# Mutating an antibody Fv against the regulatory protein ArsR

A histidine in one helix of the regulatory protein ArsR met the starting antibody in two ways, offering a surface to pack against and a backbone to hydrogen bond with. The antibody was an Fv, a pair of heavy and light variable domains. Nothing described here was made or assayed, and all structures and binding effects are predictions.

Target sequence: MTRLNEILYALSDTTRLRILNILAHREQNVSSLVHLIQESQPKVSRHLAYLKNVGLIEARNHAQKRIYSIKEDVFEKYPFLKALIQDLAKVDIFANDLRLLSSLS

Starting Fv: VH: QVQLVQSGAEVKKPGSSVKVSCKASGYTFRYSYVSWVRQAPGQGLEYLGIINIKGYLTNYNEKFKGRVTITADKSTSTAYMELSSLRSEDTAVYYCARINQKEIEKEKNFNVWGQGTMVTVSS VL: DVVMTQSPLSLPVTLGQPASISCRSSQSVLQENGKTSVYWFQQRPGQSPRRLIYETSKLDSGVPDRFSGSGSGTDFTLKISRVEAEDVGVYYCMQYNVLRLTFGQGTKLEIK

Predicted structure:
């Protein structure tokens, strides 16, 4: 399976799209994503591992929390992802996720 | 310590374009949002758009869609706002700002405005 | 889009007296923490705006405690317990999400 095919397959799940969209706009820890997505923590963690393994997101440790974010330079490497993320703002479920984001986490 | 420093005042003719720069220092630029806001003489604050520096994702006020382009350069910690097809109504002070953005690593809620850039559009 | 409506638009006040500025949003601006949040800015003559209140009621660093914010749902209030000469300027409420900032029209505070 080509690298592009792996990425497209990772994007074929609504929950992974929601996670990716949120992380493209603001980094989050797992508990914040669970609150935003309203899925179980095991499910969210499995999707995070999938997205990380495909190379779309990255993680770091800070103050005993694991912080996830969109991978550095991913939109330069895959310009279609940038276009996709910007178009998701026109779709209700993804637009609602972004409306819930704030300066507080 | 945390600063946004904008480019200088400009005088422009109708129909031309202006590009205002906004250089950041004293904080982590790659995780920030930079907002652009203008204020016509004697008027209130008007939102133009925002850029997410991590992915260069942008959102624009519908009023200005098609005329406003917001960009950034991580390597110089500088954001840019370009307004095209200028009209006399675009005469205003243009601000860049980092409004209500919390950095998780520093657990601070920063509010920083640039000094403003006067753009005058006259024949 | 959310519309933020301020009243009054002009507020003459006697030194040492209280002042109150109202801000109403056209719809709830609920945040991820389950609360609605509004932000208050002061713009003194010839200066850039300065944040006074974040998250409806939290005082920014260096802001005198005579300023306070309150509200919920769609109705929000900025109060100054005792107006001082340095409080002259225009006050804006604002709502925020990562996609858009929306300001009220501004309230010009003047000393009578």
């Amino acid at each position: 399976m080509t690298r592009l095919n792996e990425i497209l397959y990772a994007l074929s799940d609504t929950t992974r799209l929601r996670i990716l969209n949120i992380l493209a706009h603001r980094e989050q820890n797992v508990s914040s994503l669970v609150h935003l997505i309203q899925e179980s923590q095991p499910k969210v963690s499995r999707h995070l591992a999938y997205l990380k393994n495909v190379g779309l997101i990255e993680a770091r440790n800070h103050a005993q929390k694991r912080i996830y974010s969109i991978k550095e330079d991913v939109f330069e490497k895959y310009p279609f992802l940038k276009a996709l993320i910007q178009d998701l703002a026109k779709v209700d479920i993804f637009a609602n996720d972004l409306r819930l984001l704030s300066s507080l986490s | 310590q945390v600063q946004l420093v904008q480019s200088g005042a400009e005088v422009k003719k109708p129909g031309s374009s202006v590009k205002v720069s906004c250089k950041a220092s004293g904080y982590t630029f790659r995780y920030s949002y930079v907002s652009w806001v203008r204020q016509a003489p004697g008027q209130g604050l008007e939102y133009l758009g925002i850029i997410n520096i991590k992915g260069y994702l942008t959102n624009y006020n519908e009023k200005f869609k098609g005329r406003v382009t917001i960009t950034a350069d991580k390597s110089t910690s500088t954001a840019y706002m370009e307004l095209s097809s200028l009209r006399s109504e675009d005469t205003a002070v243009y601000y860049c700002a980092r409004i209500n953005q919390k950095e998780i690593e520093k657990e601070k809620n920063f509010n920083v405005w640039g000094q403003g850039t006067m753009v005058t559009v006259s024949s | 889009d959310v519309v933020m409506t301020q009243s009054p638009l002009s507020l003459p006040v006697t030194l040492g007296q209280p002042a109150s500025i109202s801000c109403r949003s056209s719809q709830s601006v609920l945040q991820e923490n389950g609360k609605t949040s509004v932000y208050w800015f002061q713009q003194r003559p010839g200066q850039s705006p300065r944040r006074l209140i974040y998250e409806t009621s939290k005082l920014d660093s260096g802001v005198p405690d005579r300023f306070s914010g309150s509200g919920s749902g769609t109705d929000f209030t900025l109060k100054i317990s005792r107006v001082e000469a340095e409080d002259v300027g225009v006050y804006y409420c604002m709502q925020y999400n990562v996609l858009r900032l929306t300001f009220g029209q501004g309230t010009k505070l003047e000393i009578k």

Residues are numbered sequentially along each chain, not by an antibody scheme. Binder residues are marked heavy or light, and all others belong to the target. Each mutant was built on the baseline, the best design up to that point, and compared with it.

## Heavy L57I

Heavy L57, in CDR-H2, nestled against target A24, H25, F75 and I85. The heavy L57I mutant was predicted to lose affinity for the target and was set aside. It gave no reliable pose from which to read new contacts. Isoleucine matches leucine in size and is also hydrophobic, but it branches nearer the backbone, so shape probably mattered here.

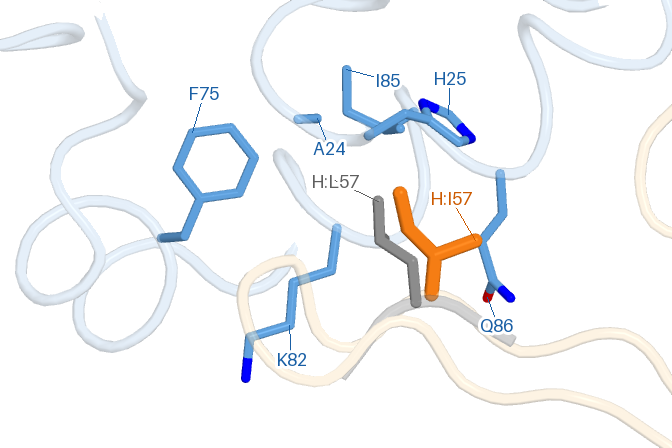
Heavy L57I with target A24, H25, F75, K82, I85 and Q86, showing the old side chain in gray, the new one in orange and target residues in blue. Dashes in these pictures mark polar contacts in a single prediction; the text counts only contacts that most of the models share.

## Heavy S32T

Heavy S32, in CDR-H1, had no consistent contact with the target. In predicted binding, the mutation to threonine was a regression from the baseline. The complex could not be modelled with confidence, leaving the cost of the added methyl group unexplained.

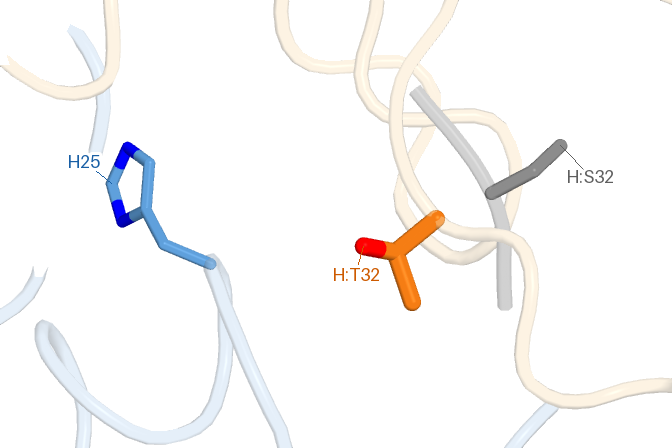
Heavy S32T with target H25.

## Light N97D

Light N97, in CDR-L3, rested against target R99. Introduced into the binder, light N97D improved the computed affinity, and this mutant became the baseline.

The aspartate formed a salt bridge with R99. Nearby, light E32 gained a hydrogen bond to target N96, light N33 met target L100, and light V98 met target A89, although heavy E105 stopped packing against target R60. Aspartate keeps nearly the shape of asparagine, so the likely benefit was a negative charge placed where an arginine already lay.

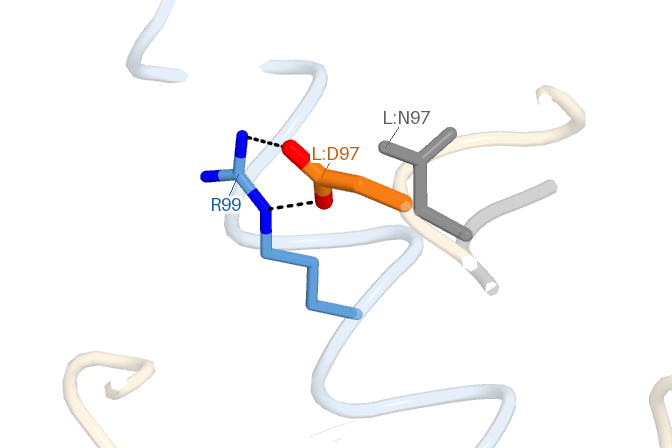
Light N97D with target R99, the old binder laid onto the new pose.

## Heavy G55V

Heavy G55, in CDR-H2, only grazed target A24, F75 and K82. In the modelled complex, heavy G55V was an affinity-enhancing mutation, and it was carried forward.

The valine packed against target E72 and F75, and the pose shifted. The salt bridge to E72 from heavy K54 gave way to one from heavy R30, while heavy Y31 left target E27 and heavy N52 lost its hydrogen bond to the H25 backbone. Glycine has no side chain, so valine probably filled unused space beside the ring of F75.

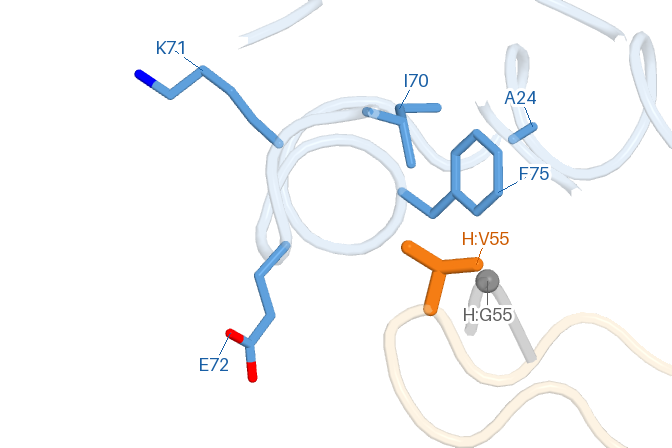
Heavy G55V with target A24, I70, K71, E72 and F75.

## Light E55Q

Light E55, in CDR-L2, made glancing contact with S105, the last residue of the target. The binder with light E55Q was expected to bind about as avidly as the baseline, which stayed in place. Glutamine was just as loosely engaged with S105, and heavy K74 stopped packing against target E72. The charge at this position seemed to matter little.

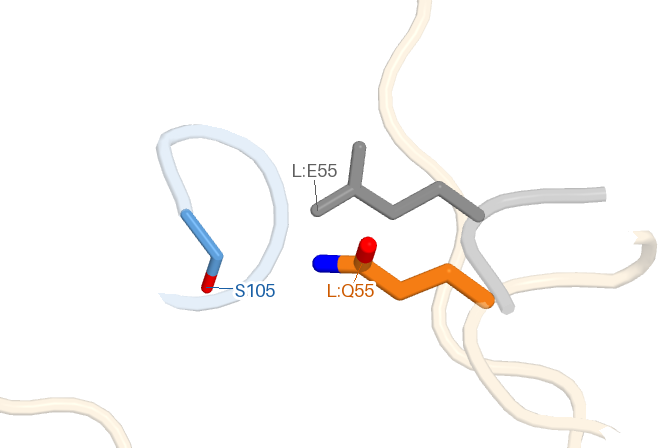
Light E55Q with target S105.

## Light L99G

Light L99, in CDR-L3, lay against target H25. The light L99G mutant was predicted to lose affinity and was dropped. Glycine made no lasting contact, and the backbone of heavy T58 lost its hydrogen bond to target Q86. Removing the leucine probably uncovered part of the histidine and loosened the neighbouring heavy-chain contacts.

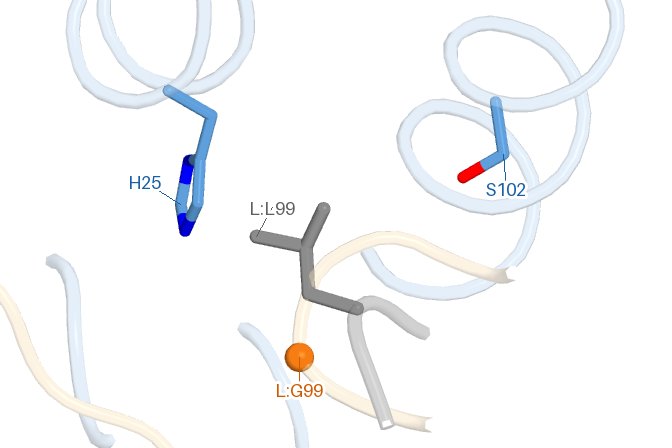
Light L99G with target H25 and S102.

## Light S37T

Light S37, in CDR-L1, had no regular partner on the target. In predicted binding, light S37T was an improvement on the baseline, and it was kept. Threonine had no regular partner in this model either, so the contacts did not explain the gain.

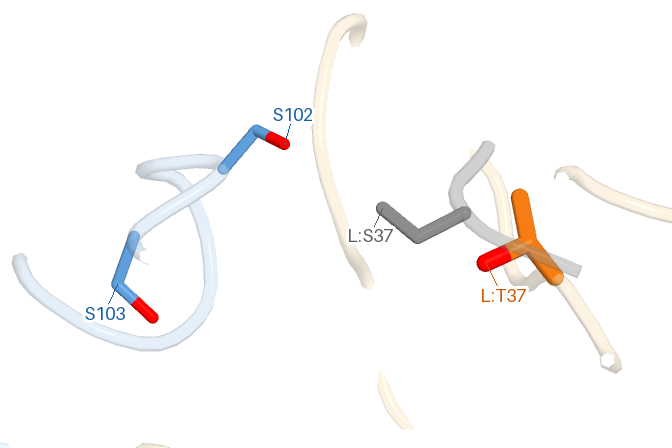
Light S37T with target S102 and S103.

## Heavy V55L

In the baseline, heavy V55 leaned on target F75. Placed in the binder, heavy V55L severely compromised the computed affinity, and valine was retained.

Leucine reached target A24 and I70 as well as F75. Heavy K102 gained contacts with target R26 and L104, and light Y96 with target S102. However, heavy R30 no longer packed against target E72, and heavy K54 lost its hydrogen bond to the I70 backbone. The longer side chain may have crowded its neighbours, showing that a wider reach need not mean a better fit.

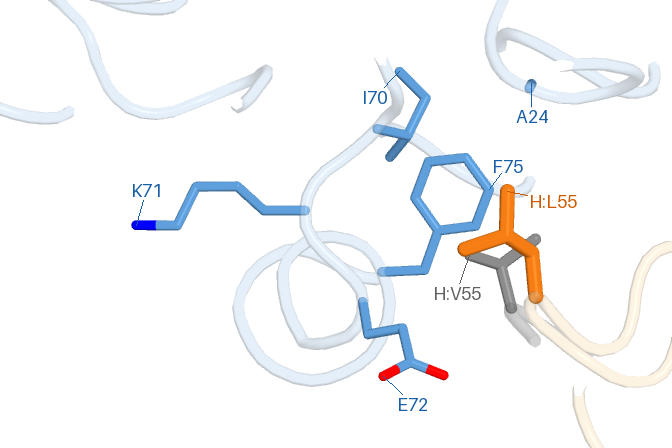
Heavy V55L with target A24, I70, K71, E72 and F75.

## Heavy L57T

Heavy L57 now sat among target H25, F75, I85 and Q86. For the modelled complex, heavy L57T was a strongly affinity-reducing mutation and was discarded. No dependable pose emerged. Threonine is shorter than leucine, branches at the β-carbon and carries a hydroxyl, any of which could suit this largely nonpolar patch poorly.

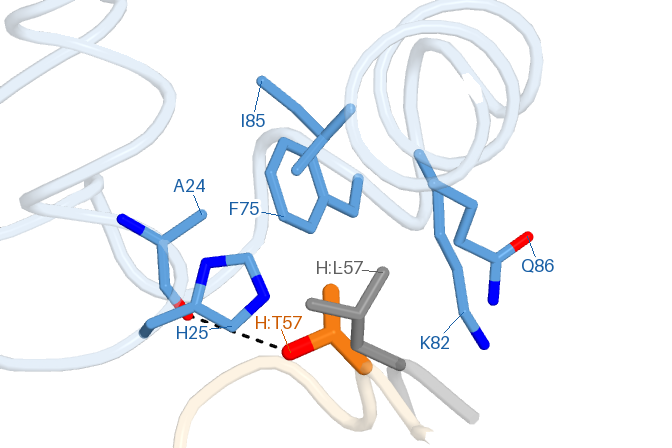
Heavy L57T with target A24, H25, F75, K82, I85 and Q86.

## Heavy L57Q

Heavy L57Q put glutamine in place of the same leucine, beside target H25, F75, I85 and Q86. This mutant was expected to bind far less avidly than the baseline. Its placement on the target was uncertain. Glutamine has enough length, but burying an amide is costly without hydrogen-bond partners, which this patch may not have supplied.

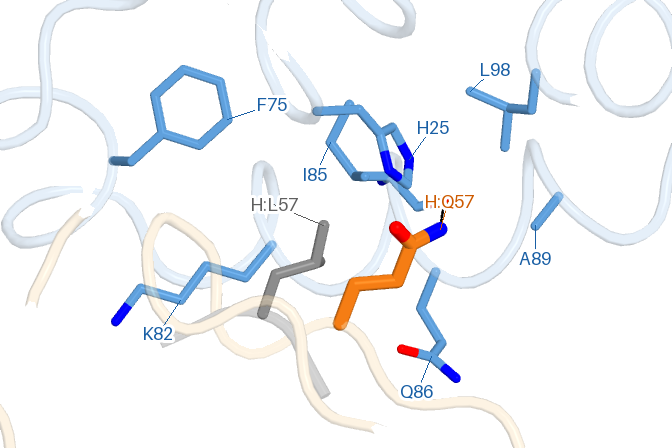
Heavy L57Q with target H25, F75, K82, I85, Q86, A89 and L98.

## Heavy E105S

Heavy E105, in CDR-H3, formed a salt bridge with target R60 and both packed against and hydrogen bonded to target H62. The heavy E105S mutant was predicted to keep roughly the affinity of the baseline and was not adopted. Serine hydrogen bonded to R60, stayed against H62 and bonded to that histidine through its own backbone. These polar contacts apparently made up for the salt bridge.

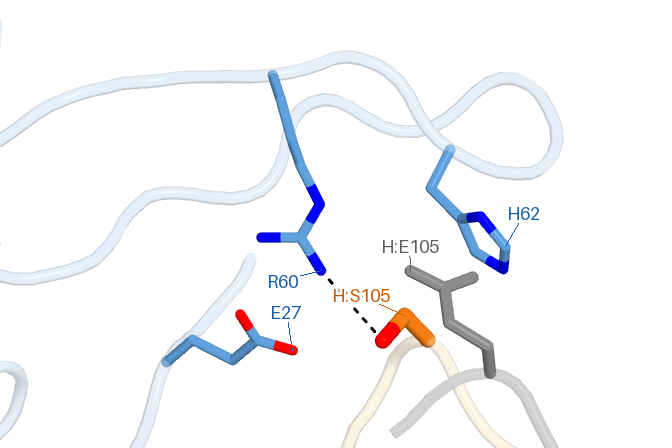
Heavy E105S with target E27, R60 and H62.

## Heavy L57S

Heavy L57S shortened the side chain that touched target H25, F75, I85 and Q86. In computed binding, this was a large regression from the baseline. The mutant could not be positioned reliably, but a small, polar serine presumably left the nonpolar surface uncovered.

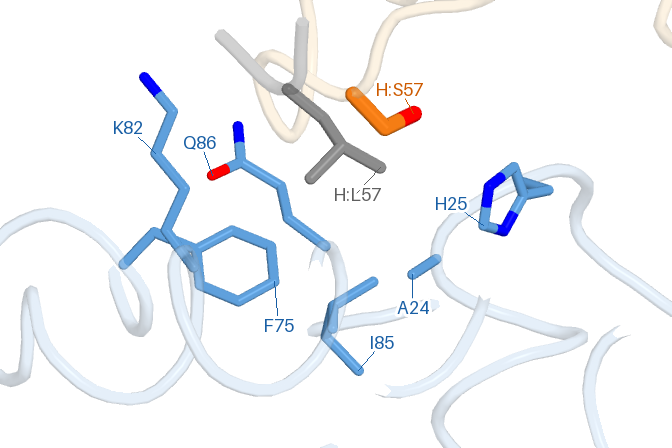
Heavy L57S with target A24, H25, F75, K82, I85 and Q86.

## Heavy Y56Q

Heavy Y56, in CDR-H2, hydrogen bonded to target K82 through its own backbone. Introducing heavy Y56Q compromised the predicted affinity, so tyrosine stayed. Glutamine preserved the backbone bond, while light V98 lost contact with target L98. The local contacts did not account for the decline, though the tyrosine ring may have helped to shape the loop.

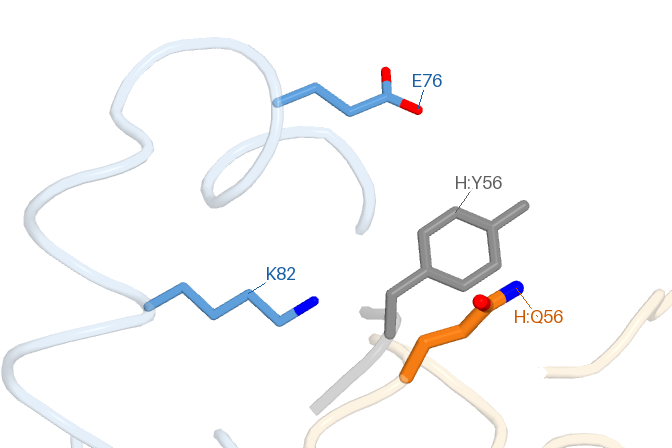
Heavy Y56Q with target E76 and K82.

## Heavy Y56W

Heavy Y56W enlarged the aromatic residue whose backbone bonded to target K82. In the modelled complex, it was a sharply affinity-reducing mutation and was rejected.

Tryptophan packed against K82, but the backbone bond disappeared and the pose moved. Heavy R30 and heavy K54 lost their packing with target E72, and heavy T58 lost a hydrogen bond to target Q86. The bulkier ring probably displaced a loop on which several contacts depended.

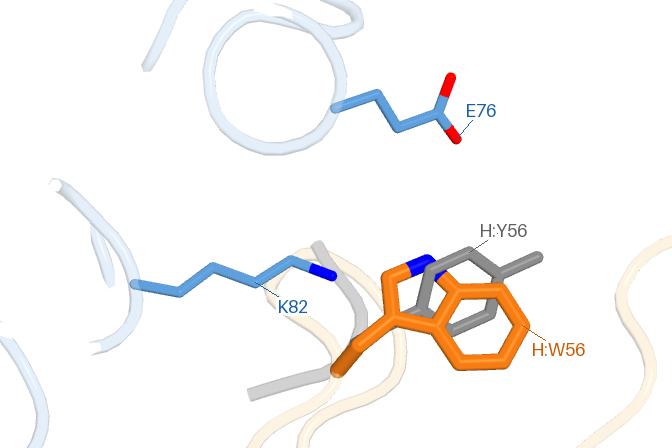
Heavy Y56W with target E76 and K82.

## Heavy E103I

Heavy E103, in CDR-H3, made no persistent contact with the target. The binder with heavy E103I was expected to bind more avidly than the baseline, and it took over that role.

The backbone of the isoleucine hydrogen bonded to the backbone of target E27, while heavy E105 gave up its salt bridge with target R60. Because the new bond used no side-chain atoms, the β-branched residue may have acted by favouring a suitable loop conformation.

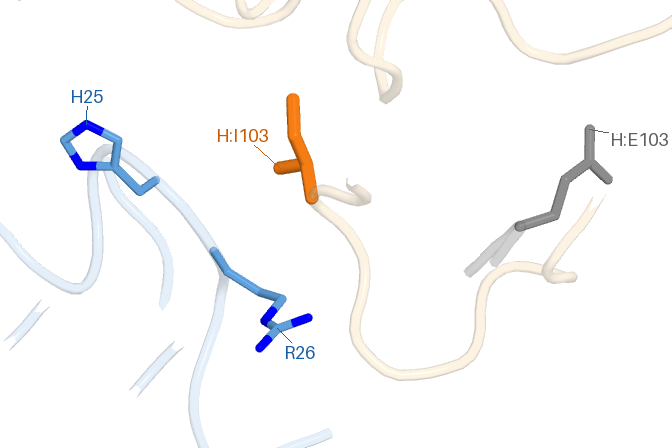
Heavy E103I with target H25 and R26, the old binder laid onto the new pose.

## Heavy K108Y

Heavy K108, further along CDR-H3, had no stable partner on the target. The heavy K108Y mutant was predicted to lose affinity and was not kept.

Tyrosine found no partner either, yet the pose changed. Heavy K54 gained a salt bridge with target E58 and a hydrogen bond to target S69, but heavy I103 lost its backbone bond with target E27, and light V98 left target R99. The effect was probably indirect, transmitted through the shape of the loop.

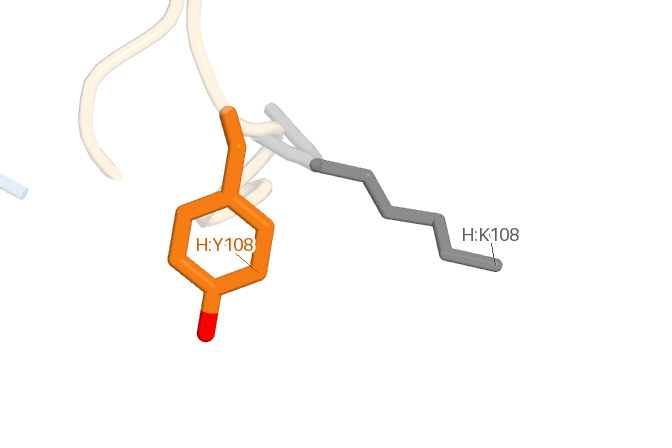
Heavy K108Y, the old binder laid onto the new pose, with no target residue near enough to be drawn.

## Light Q31L

Light Q31, in CDR-L1, only brushed target S102 and S103. Introduced into the binder, light Q31L gave an improved computed affinity and joined the baseline.

Leucine packed against target R99 and L100. Alongside it, light E32 gained a hydrogen bond to target N96, and light N33 gained packing with L100 and a hydrogen bond to S103. The target leucine and the aliphatic stem of the arginine probably offered a nonpolar surface on which the loop could settle.

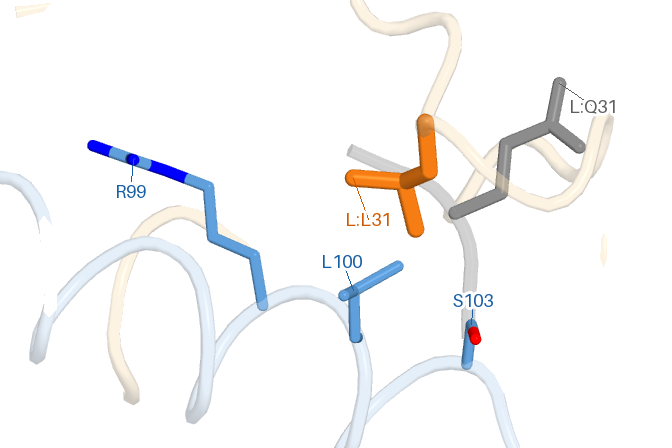
Light Q31L with target R99, L100 and S103, the old binder laid onto the new pose.

## Heavy V55T

Heavy V55 lay against target E72 and F75. For the modelled complex, heavy V55T was a strongly affinity-reducing mutation, and the baseline stood.

Threonine touched F75 but not E72, and the pose shifted. Heavy Y33 gained packing with target H25, whereas heavy K54 lost its packing with target I70 and heavy K102 moved away from target R26. Threonine is nearly valine's shape, with a hydroxyl replacing a methyl, so polarity beside the phenylalanine was the likely cost.

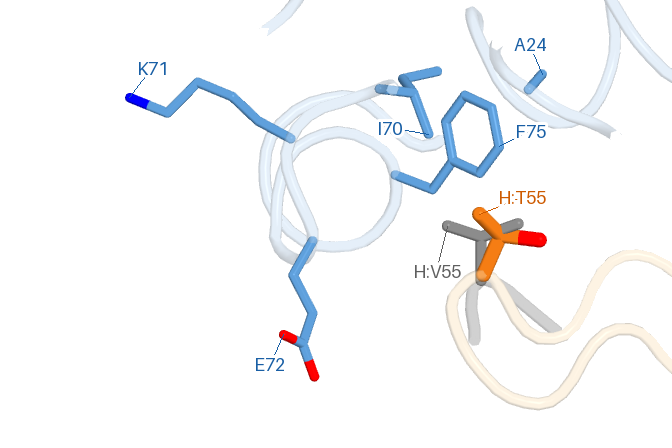
Heavy V55T with target A24, I70, K71, E72 and F75.

## Heavy G55V and E103I with light Q31L, S37T and N97D

The best design carried these five mutations. It was predicted to bind far better than the starting Fv, and its interface was modelled with confidence.

Final Fv: VH: QVQLVQSGAEVKKPGSSVKVSCKASGYTFRYSYVSWVRQAPGQGLEYLGIINIKVYLTNYNEKFKGRVTITADKSTSTAYMELSSLRSEDTAVYYCARINQKIIEKEKNFNVWGQGTMVTVSS VL: DVVMTQSPLSLPVTLGQPASISCRSSQSVLLENGKTTVYWFQQRPGQSPRRLIYETSKLDSGVPDRFSGSGSGTDFTLKISRVEAEDVGVYYCMQYDVLRLTFGQGTKLEIK

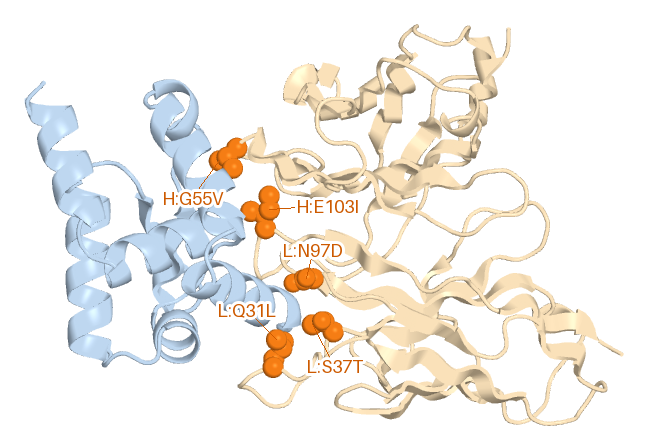
The whole final complex, with the target in pale blue, the binder in pale orange and the side chains that differ from the start as orange spheres.

Above all, the predictions favoured closely fitted nonpolar side chains in CDR-H2, facing the surface around target H25, F75 and I85. Heavy position 57 called for leucine, since its isomer and every polar replacement tried fared worse. Heavy position 55 preferred valine to the smaller glycine, the larger leucine and the polar threonine. Between them, heavy Y56 was better left as tyrosine, with its backbone bonded to target K82. Light L99 supplied further packing against H25 and was preferred to glycine.

Along the target's C-terminal helix, the predictions favoured an aspartate at light position 97 to pair with R99, and a leucine at light position 31 to cover R99 and L100. They also favoured isoleucine at heavy position 103, whose backbone bonded to target E27, and threonine at light position 37, which touched target S103 in the final model. The charges of light E55 and heavy E105 appeared dispensable when they were examined.

The mutations to avoid, on these predictions, were those that made the fitted CDR-H2 side chains more polar, bulkier or differently branched. Loop positions without direct contacts also deserved care, as heavy S32T and heavy K108Y both lowered the predicted affinity.